Q: The target is a bacterial MmcQ/YjbR family DNA-binding protein.

Target sequence: MEKQTLIAHCLTYPNAVEDYPFADNDLTIMRHPSGGKWFACIMHLQGKLCINLKCDPVRSEFLRRTYKGVYPAWHMNKEHWNTVEVNSVPKGELFAMIAHSFELTAPKIPKAKPMRKTEK

Starting minibinder: DLSHLSRREQIIYRIRNDKKFPRFGAVFLRQLEEAKRLGIDIDDDQLDFAWNDFHAKAGQYRSDDDVADEFNQFARRFAQQ

Folding the sequences together gives this model.
Amino acid sequence: MEKQTLIAHCLTYPNAVEDYPFADNDLTIMRHPSGGKWFACIMHLQGKLCINLKCDPVRSEFLRRTYKGVYPAWHMNKEHWNTVEVNSVPKGELFAMIAHSFELTAPKIPKAKPMRKTEK
Amino acid sequence: DLSHLSRREQIIYRIRNDKKFPRFGAVFLRQLEEAKRLGIDIDDDQLDFAWNDFHAKAGQYRSDDDVADEFNQFARRFAQQ
Repeated sequence: MEKQTLIAHCLTYPNAVEDYPFADNDLTIMRHPSGGKWFACIMHLQGKLCINLKCDPVRSEFLRRTYKGVYPAWHMNKEHWNTVEVNSVPKGELFAMIAHSFELTAPKIPKAKPMRKTEK
Repeated sequence: DLSHLSRREQIIYRIRNDKKFPRFGAVFLRQLEEAKRLGIDIDDDQLDFAWNDFHAKAGQYRSDDDVADEFNQFARRFAQQ
């Protein structure tokens, strides 16, 4: 899979934004809008196309045991983020990992934090 | 010894106490404080990534101005929303 194809897939998620906050043009950030959280960081590490994805720690443990190309994230919190060598995992698994990261980083209802936890 | 600090505080502690590039760590924290005064919100994952990327490239910077410029380019993305 090529980098541009991976970016195009990430852009299919609702309101996803492609951003380049660093001088390095290889480092592509996929984020939520309005200064929102990052859900993917796409780059080449040692010539391999890689993507950093947020992941529940229990699922991270499973994925790291299952795939040699999934390991503690480059440049990010290693408990909650993985680096994935894109061509080392099945495409279906990769897309599931991207969807999971997108969901984990999605914005919450802005006023929910100041209020008591309630069903609304 | 760091277990009682918030994640943000742990990140700042590592930057402030970096032994390889202590000068550039100090500049980075000064620019982070200026961004905060300007109302620019940088979350913990973004801060952690930015410092690690900055640290990996720090041998390439010629001056404090290079460090500040790199940080300001990064920080402006959050101000634009």

A: All structures and binding outcomes here are computer predictions, not measurements.

Q: What does F54M, in the binder's helix 3, do?

A: It is predicted to improve binding, so this variant becomes the incumbent, the best design so far and the base for further replacements. Neither side chain holds a steady contact with the target, leaving the gain unexplained.

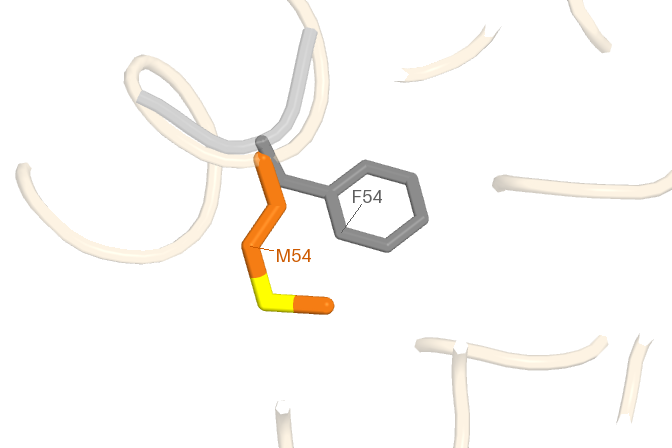
F54M, with the old side chain gray and the new one orange; target residues, blue in close-ups, are too distant to appear here. These views use one predicted model apiece and draw its polar contacts as dashes; a bond that most other predictions lack is treated as absent in the text.

Q: And R77H, in helix 4?

A: Predicted binding is about the same, and the incumbent stays. Arginine forms a salt bridge with target D19 and a hydrogen bond to the Y20 backbone. Histidine trades these for a hydrogen bond to D19 while still resting against D19 and P21, which may be compensation enough.

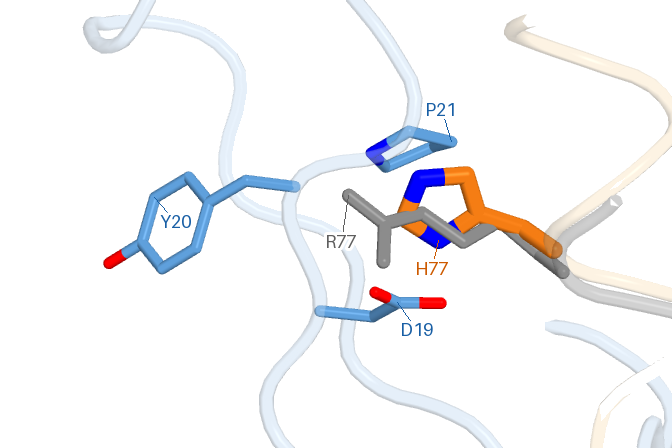
R77H beside target D19, Y20 and P21.

Q: What about F49Y+A50L+R77L, across helices 3 and 4?

A: This step is predicted to impair binding severely. In the incumbent, F49 nestles among target F22, L27, W38, C41, W74, H75 and M76, A50 touches target F22, and R77 pairs with target D19. The variant has no reliable placement. Crowding a largely hydrophobic pocket or losing the polar link to D19 could be responsible, but no replacement can be singled out.

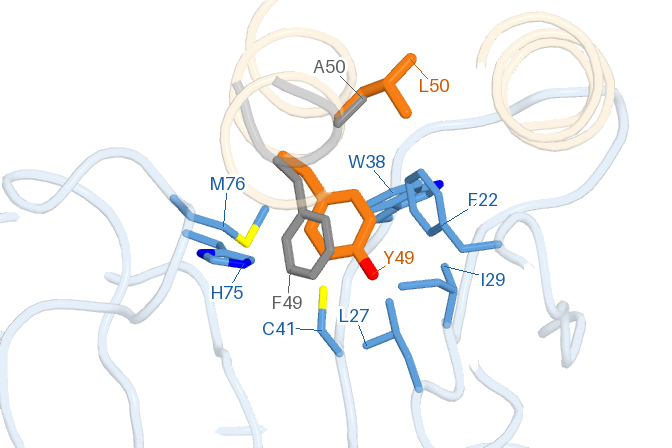
F49Y+A50L overlaid on the incumbent's pose, with target F22, L27, I29, W38, C41, H75 and M76.

Q: How does D53R, in helix 3, fare?

A: It is predicted to impair binding. Aspartate lies against target H75 and hydrogen-bonds to it, whereas the arginine variant's position is uncertain. A long, positive side chain may fit poorly there.

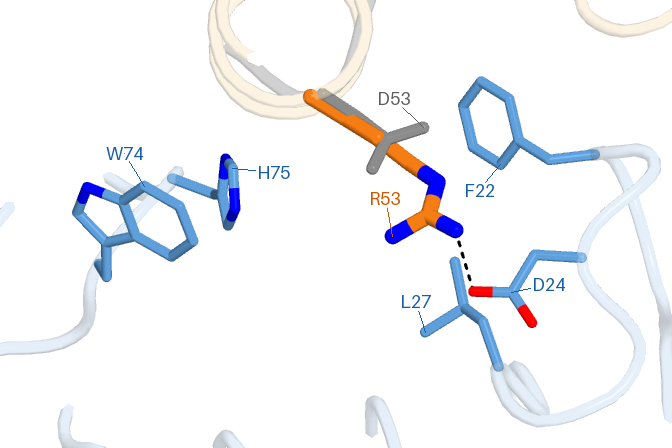
D53R with target F22, D24, L27, W74 and H75.

Q: What happens with D45I, earlier in that helix?

A: A large impairment of binding is predicted. Binder D45 makes a salt bridge with target K54 and both touches and hydrogen-bonds to target W81. The variant cannot be placed with confidence, plausibly because isoleucine offers neither polar interaction.

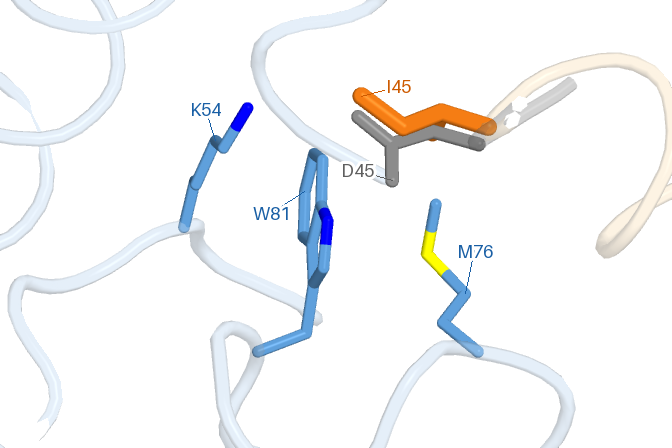
D45I overlaid on the incumbent's pose, with target K54, M76 and W81.

Q: And R7P+F74Y+R77Y?

A: Together they are predicted to impair binding greatly. The incumbent's R7 touches target N77, its F74 meets target F22 and W38, and its R77 pairs with target D19. No dependable arrangement emerges for the variant. Proline might disturb helix 1, or the tyrosines might fit badly along helix 4; this step cannot separate those effects.

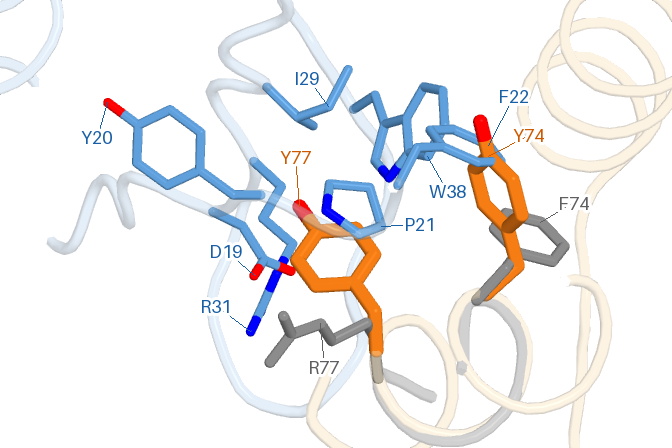
F74Y+R77Y overlaid on the incumbent's pose, near target D19, P21, F22 and W38.

Q: What does D45Q give?

A: It is predicted to impair binding sharply, and its contacts are uncertain. Glutamine can hydrogen-bond, but it is neutral and longer than aspartate. Taken with isoleucine, this suggests that target K54 and W81 favor a negative charge, a short reach, or both.

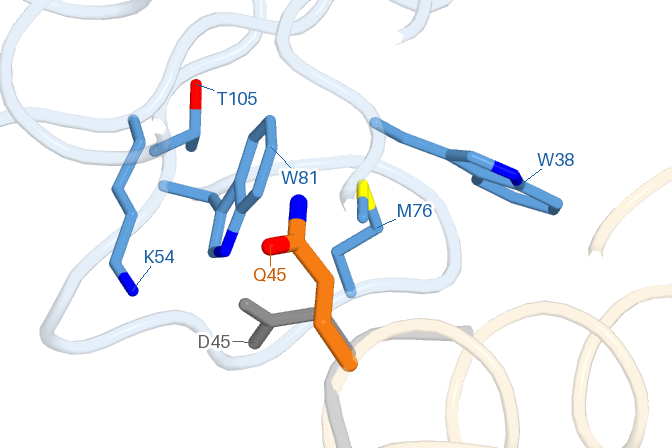
D45Q overlaid on the incumbent's pose, with target W38, K54, M76, W81 and T105.

Q: How about F49L?

A: Binding is predicted to be badly impaired, with no trustworthy bound arrangement. Leucine is still hydrophobic, but it is smaller and lacks a flat ring. The pocket around target F22, W38 and M76 probably needs phenylalanine's shape as well as its oily character.

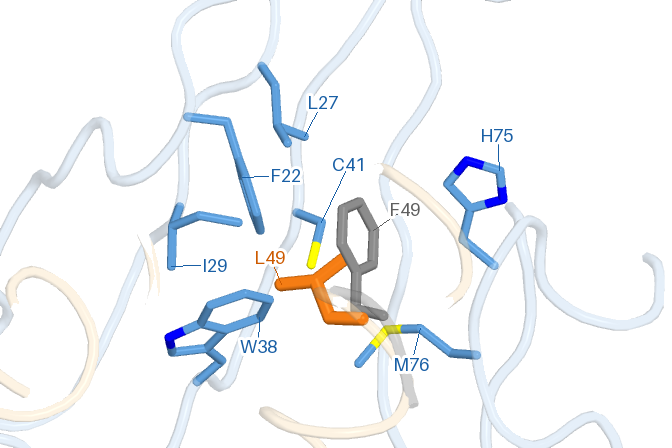
F49L overlaid on the incumbent's pose, with target F22, L27, I29, W38, C41, H75 and M76.

Q: And D53H?

A: This replacement is predicted to improve binding greatly and joins F54M in the incumbent. Histidine gives up the hydrogen bond to target H75 but stays against that residue while also reaching F22, D24 and L27. In helix 4, binder E70 now meets target F22, and binder Q73 touches target P21 and hydrogen-bonds to its backbone. A compact ring seems to fill this site better than aspartate or the long, flexible arginine.

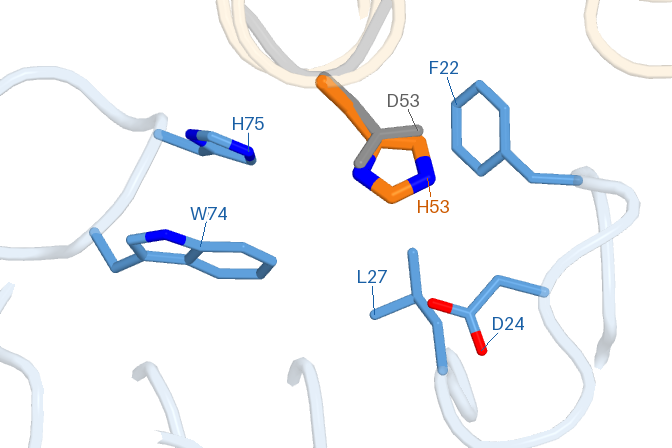
D53H among target F22, D24, L27, W74 and H75.

Q: What comes of D45N+E70S+F74Y?

A: The combination is predicted to impair binding heavily. The variant's placement is unreliable, but three sets of contacts are at stake: binder D45 with target K54 and W81, binder E70 with target F22 and the A23 backbone, and binder F74 with target P21, F22 and W38. Losing the charge at 45 would fit the earlier steps, though asparagine is not tested alone.

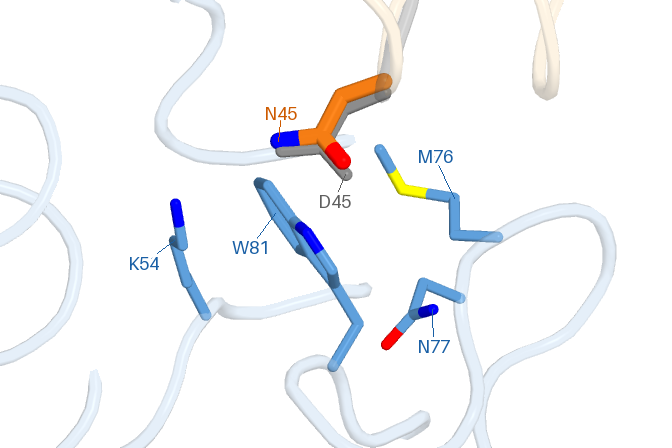
D45N overlaid on the incumbent's pose, with target K54, M76, N77 and W81.

Q: What about N52D, in helix 3?

A: Impaired binding is predicted. Asparagine hydrogen-bonds to the backbone of target H75. Aspartate still touches H75 but loses that bond, presumably because it has no amide hydrogen to donate. Binder F49 and H53 lose their contacts with H75 too.

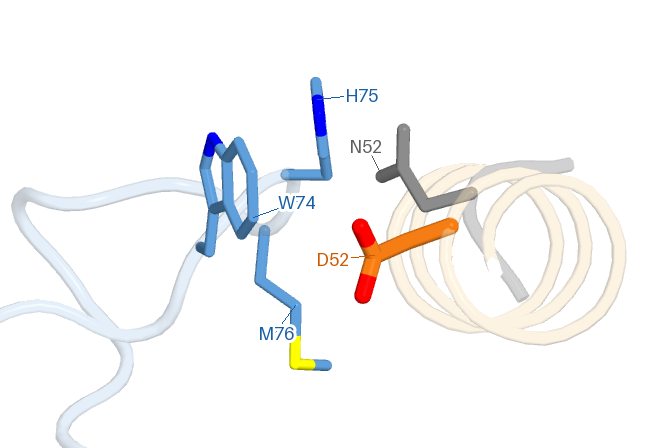
N52D beside target W74, H75 and M76.

Q: And Q46L, in the same helix?

A: It is predicted to impair binding strongly. Both side chains lie against target W38, so that contact does not explain the drop. Glutamine's polar amide may matter, since it can hydrogen-bond to the nearby backbone of target G36.

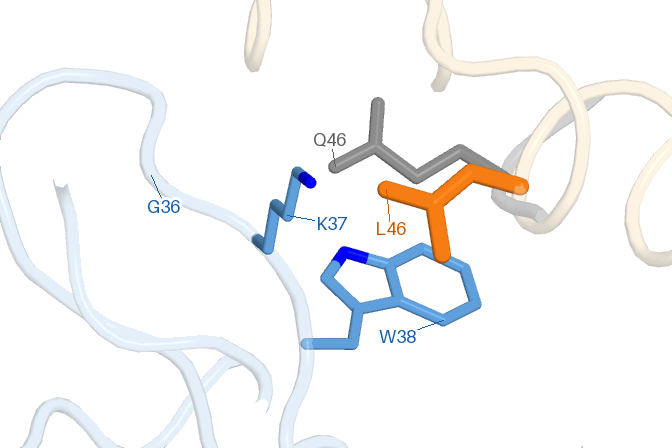
Q46L with target G36, K37 and W38.

Q: How does D48E do?

A: The prediction is improved binding, and E48 enters the incumbent. This helix 3 side chain keeps its charge and lengthens by one carbon. Both versions only graze target H75, M76 and N77, so the contacts offer no clear reason.

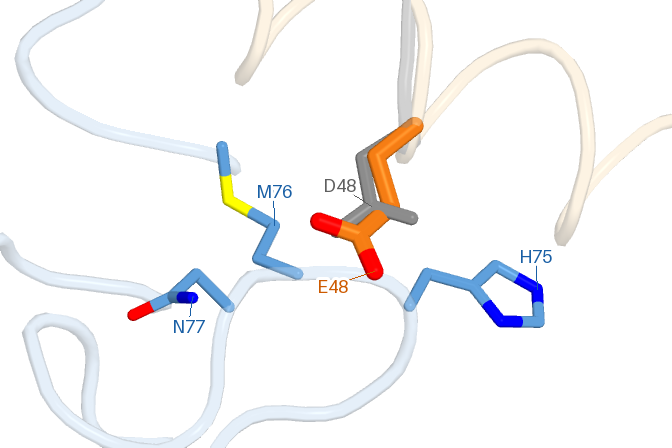
D48E near target H75, M76 and N77.

Q: What does F78V, in helix 4, do?

A: It is predicted to improve binding and is carried forward. Phenylalanine rests on target W38, while valine merely brushes G35. Binder Q46 and R77 lose hydrogen bonds to the backbones of target G36 and Y20, respectively, and R77 comes near the similarly charged target R31. These changes look unfavorable and do not account for the gain.

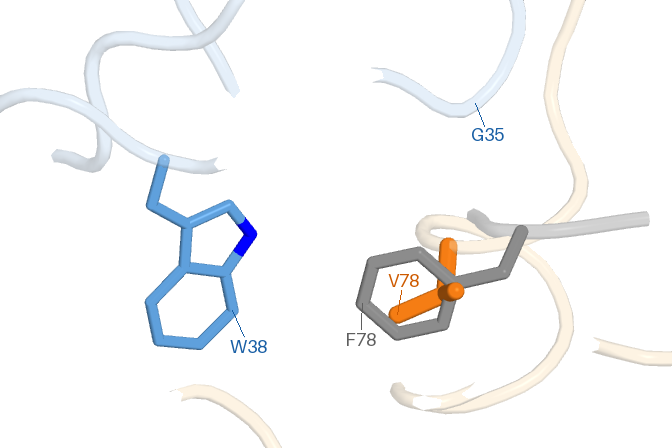
F78V with target G35 and W38.

Q: And D65Q+Q80A+Q81N?

A: Binding is predicted to improve, and all three pass into the incumbent. Position 65, in helix 4, has no lasting target contact either way. In the binder's tail, A80 keeps a backbone-to-backbone hydrogen bond with target G35. Where Q81 only skims target S34, N81 hydrogen-bonds through its backbone to target R31. That bond may help, but the credit belongs to the set.

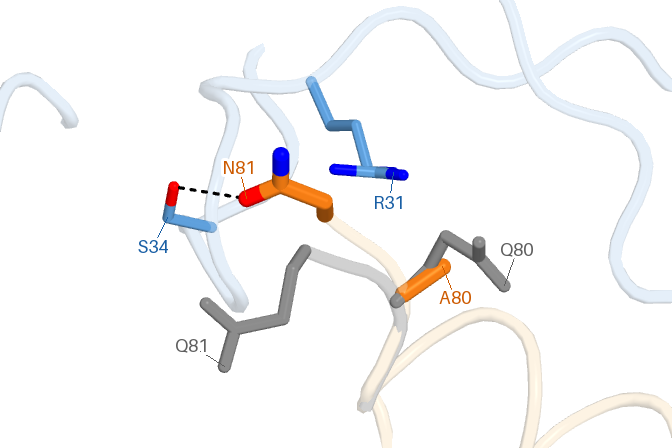
Q80A+Q81N near target R31 and S34.

Q: What about R7M+D45G+N81E?

A: This step is predicted to impair binding severely. M7 still touches target N77, and E81 swaps the bond to target R31 for one to S34. G45 loses target K54 and W81, scarcely reaching M76. Binder E48 gains contacts with target M76 and N77, but binder F49 and H53 part from target W74 and H75, respectively. Removing D45 is a likely cause, given the single replacements there, though it is not isolated here.

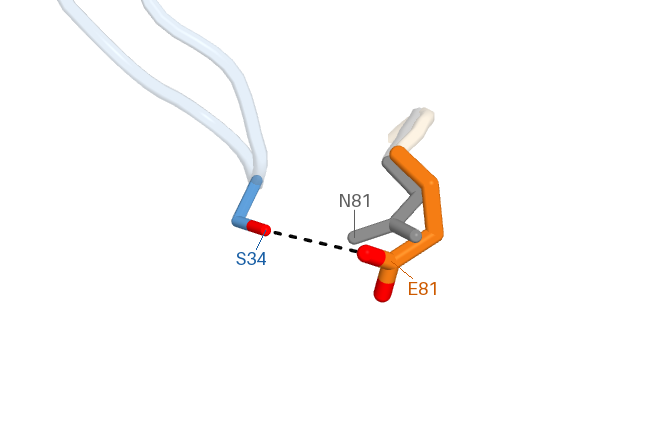
N81E beside target S34.

Q: Which design is best overall?

A: It is the incumbent carrying D48E+D53H+F54M+D65Q+F78V+Q80A+Q81N, predicted to bind far better than the start. Its interface is modelled with confidence; in it, M54 rests on target F22 and Q46 again hydrogen-bonds to the backbone of target G36.

Its sequence: DLSHLSRREQIIYRIRNDKKFPRFGAVFLRQLEEAKRLGIDIDDDQLEFAWNHMHAKAGQYRSDQDVADEFNQFARRVAAN

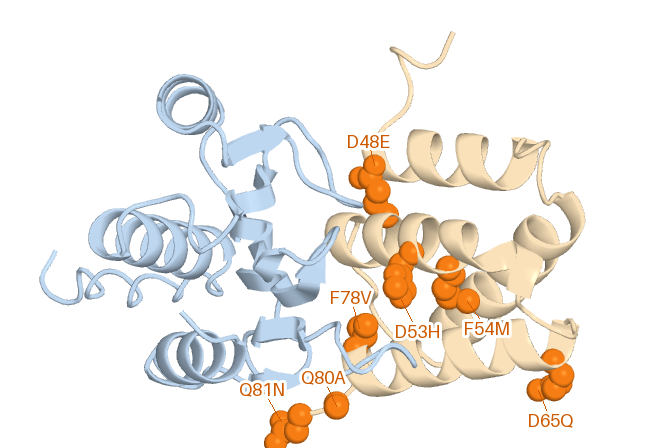
The whole final complex, target pale blue and binder pale orange, with side chains that differ from the start as orange spheres.

Q: What does this target want from a binder?

A: The predictions favor an interface centered on helix 3: aspartate at 45 for target K54 and W81, phenylalanine at 49 for the hydrophobic pocket, and histidine at 53 against target F22, L27 and H75. Amides at binder Q46 and N52 suit the target's backbone at G36 and H75. From helix 4, E70, Q73 and F74 cover the target loop around P21 and F22, though none is varied alone. Binder position 77 accepts arginine or histidine opposite target D19, and 78 needs no aromatic ring.

The predictions argue against removing the charge at 45, or placing leucine at 46 or 49, aspartate at 52 or arginine at 53.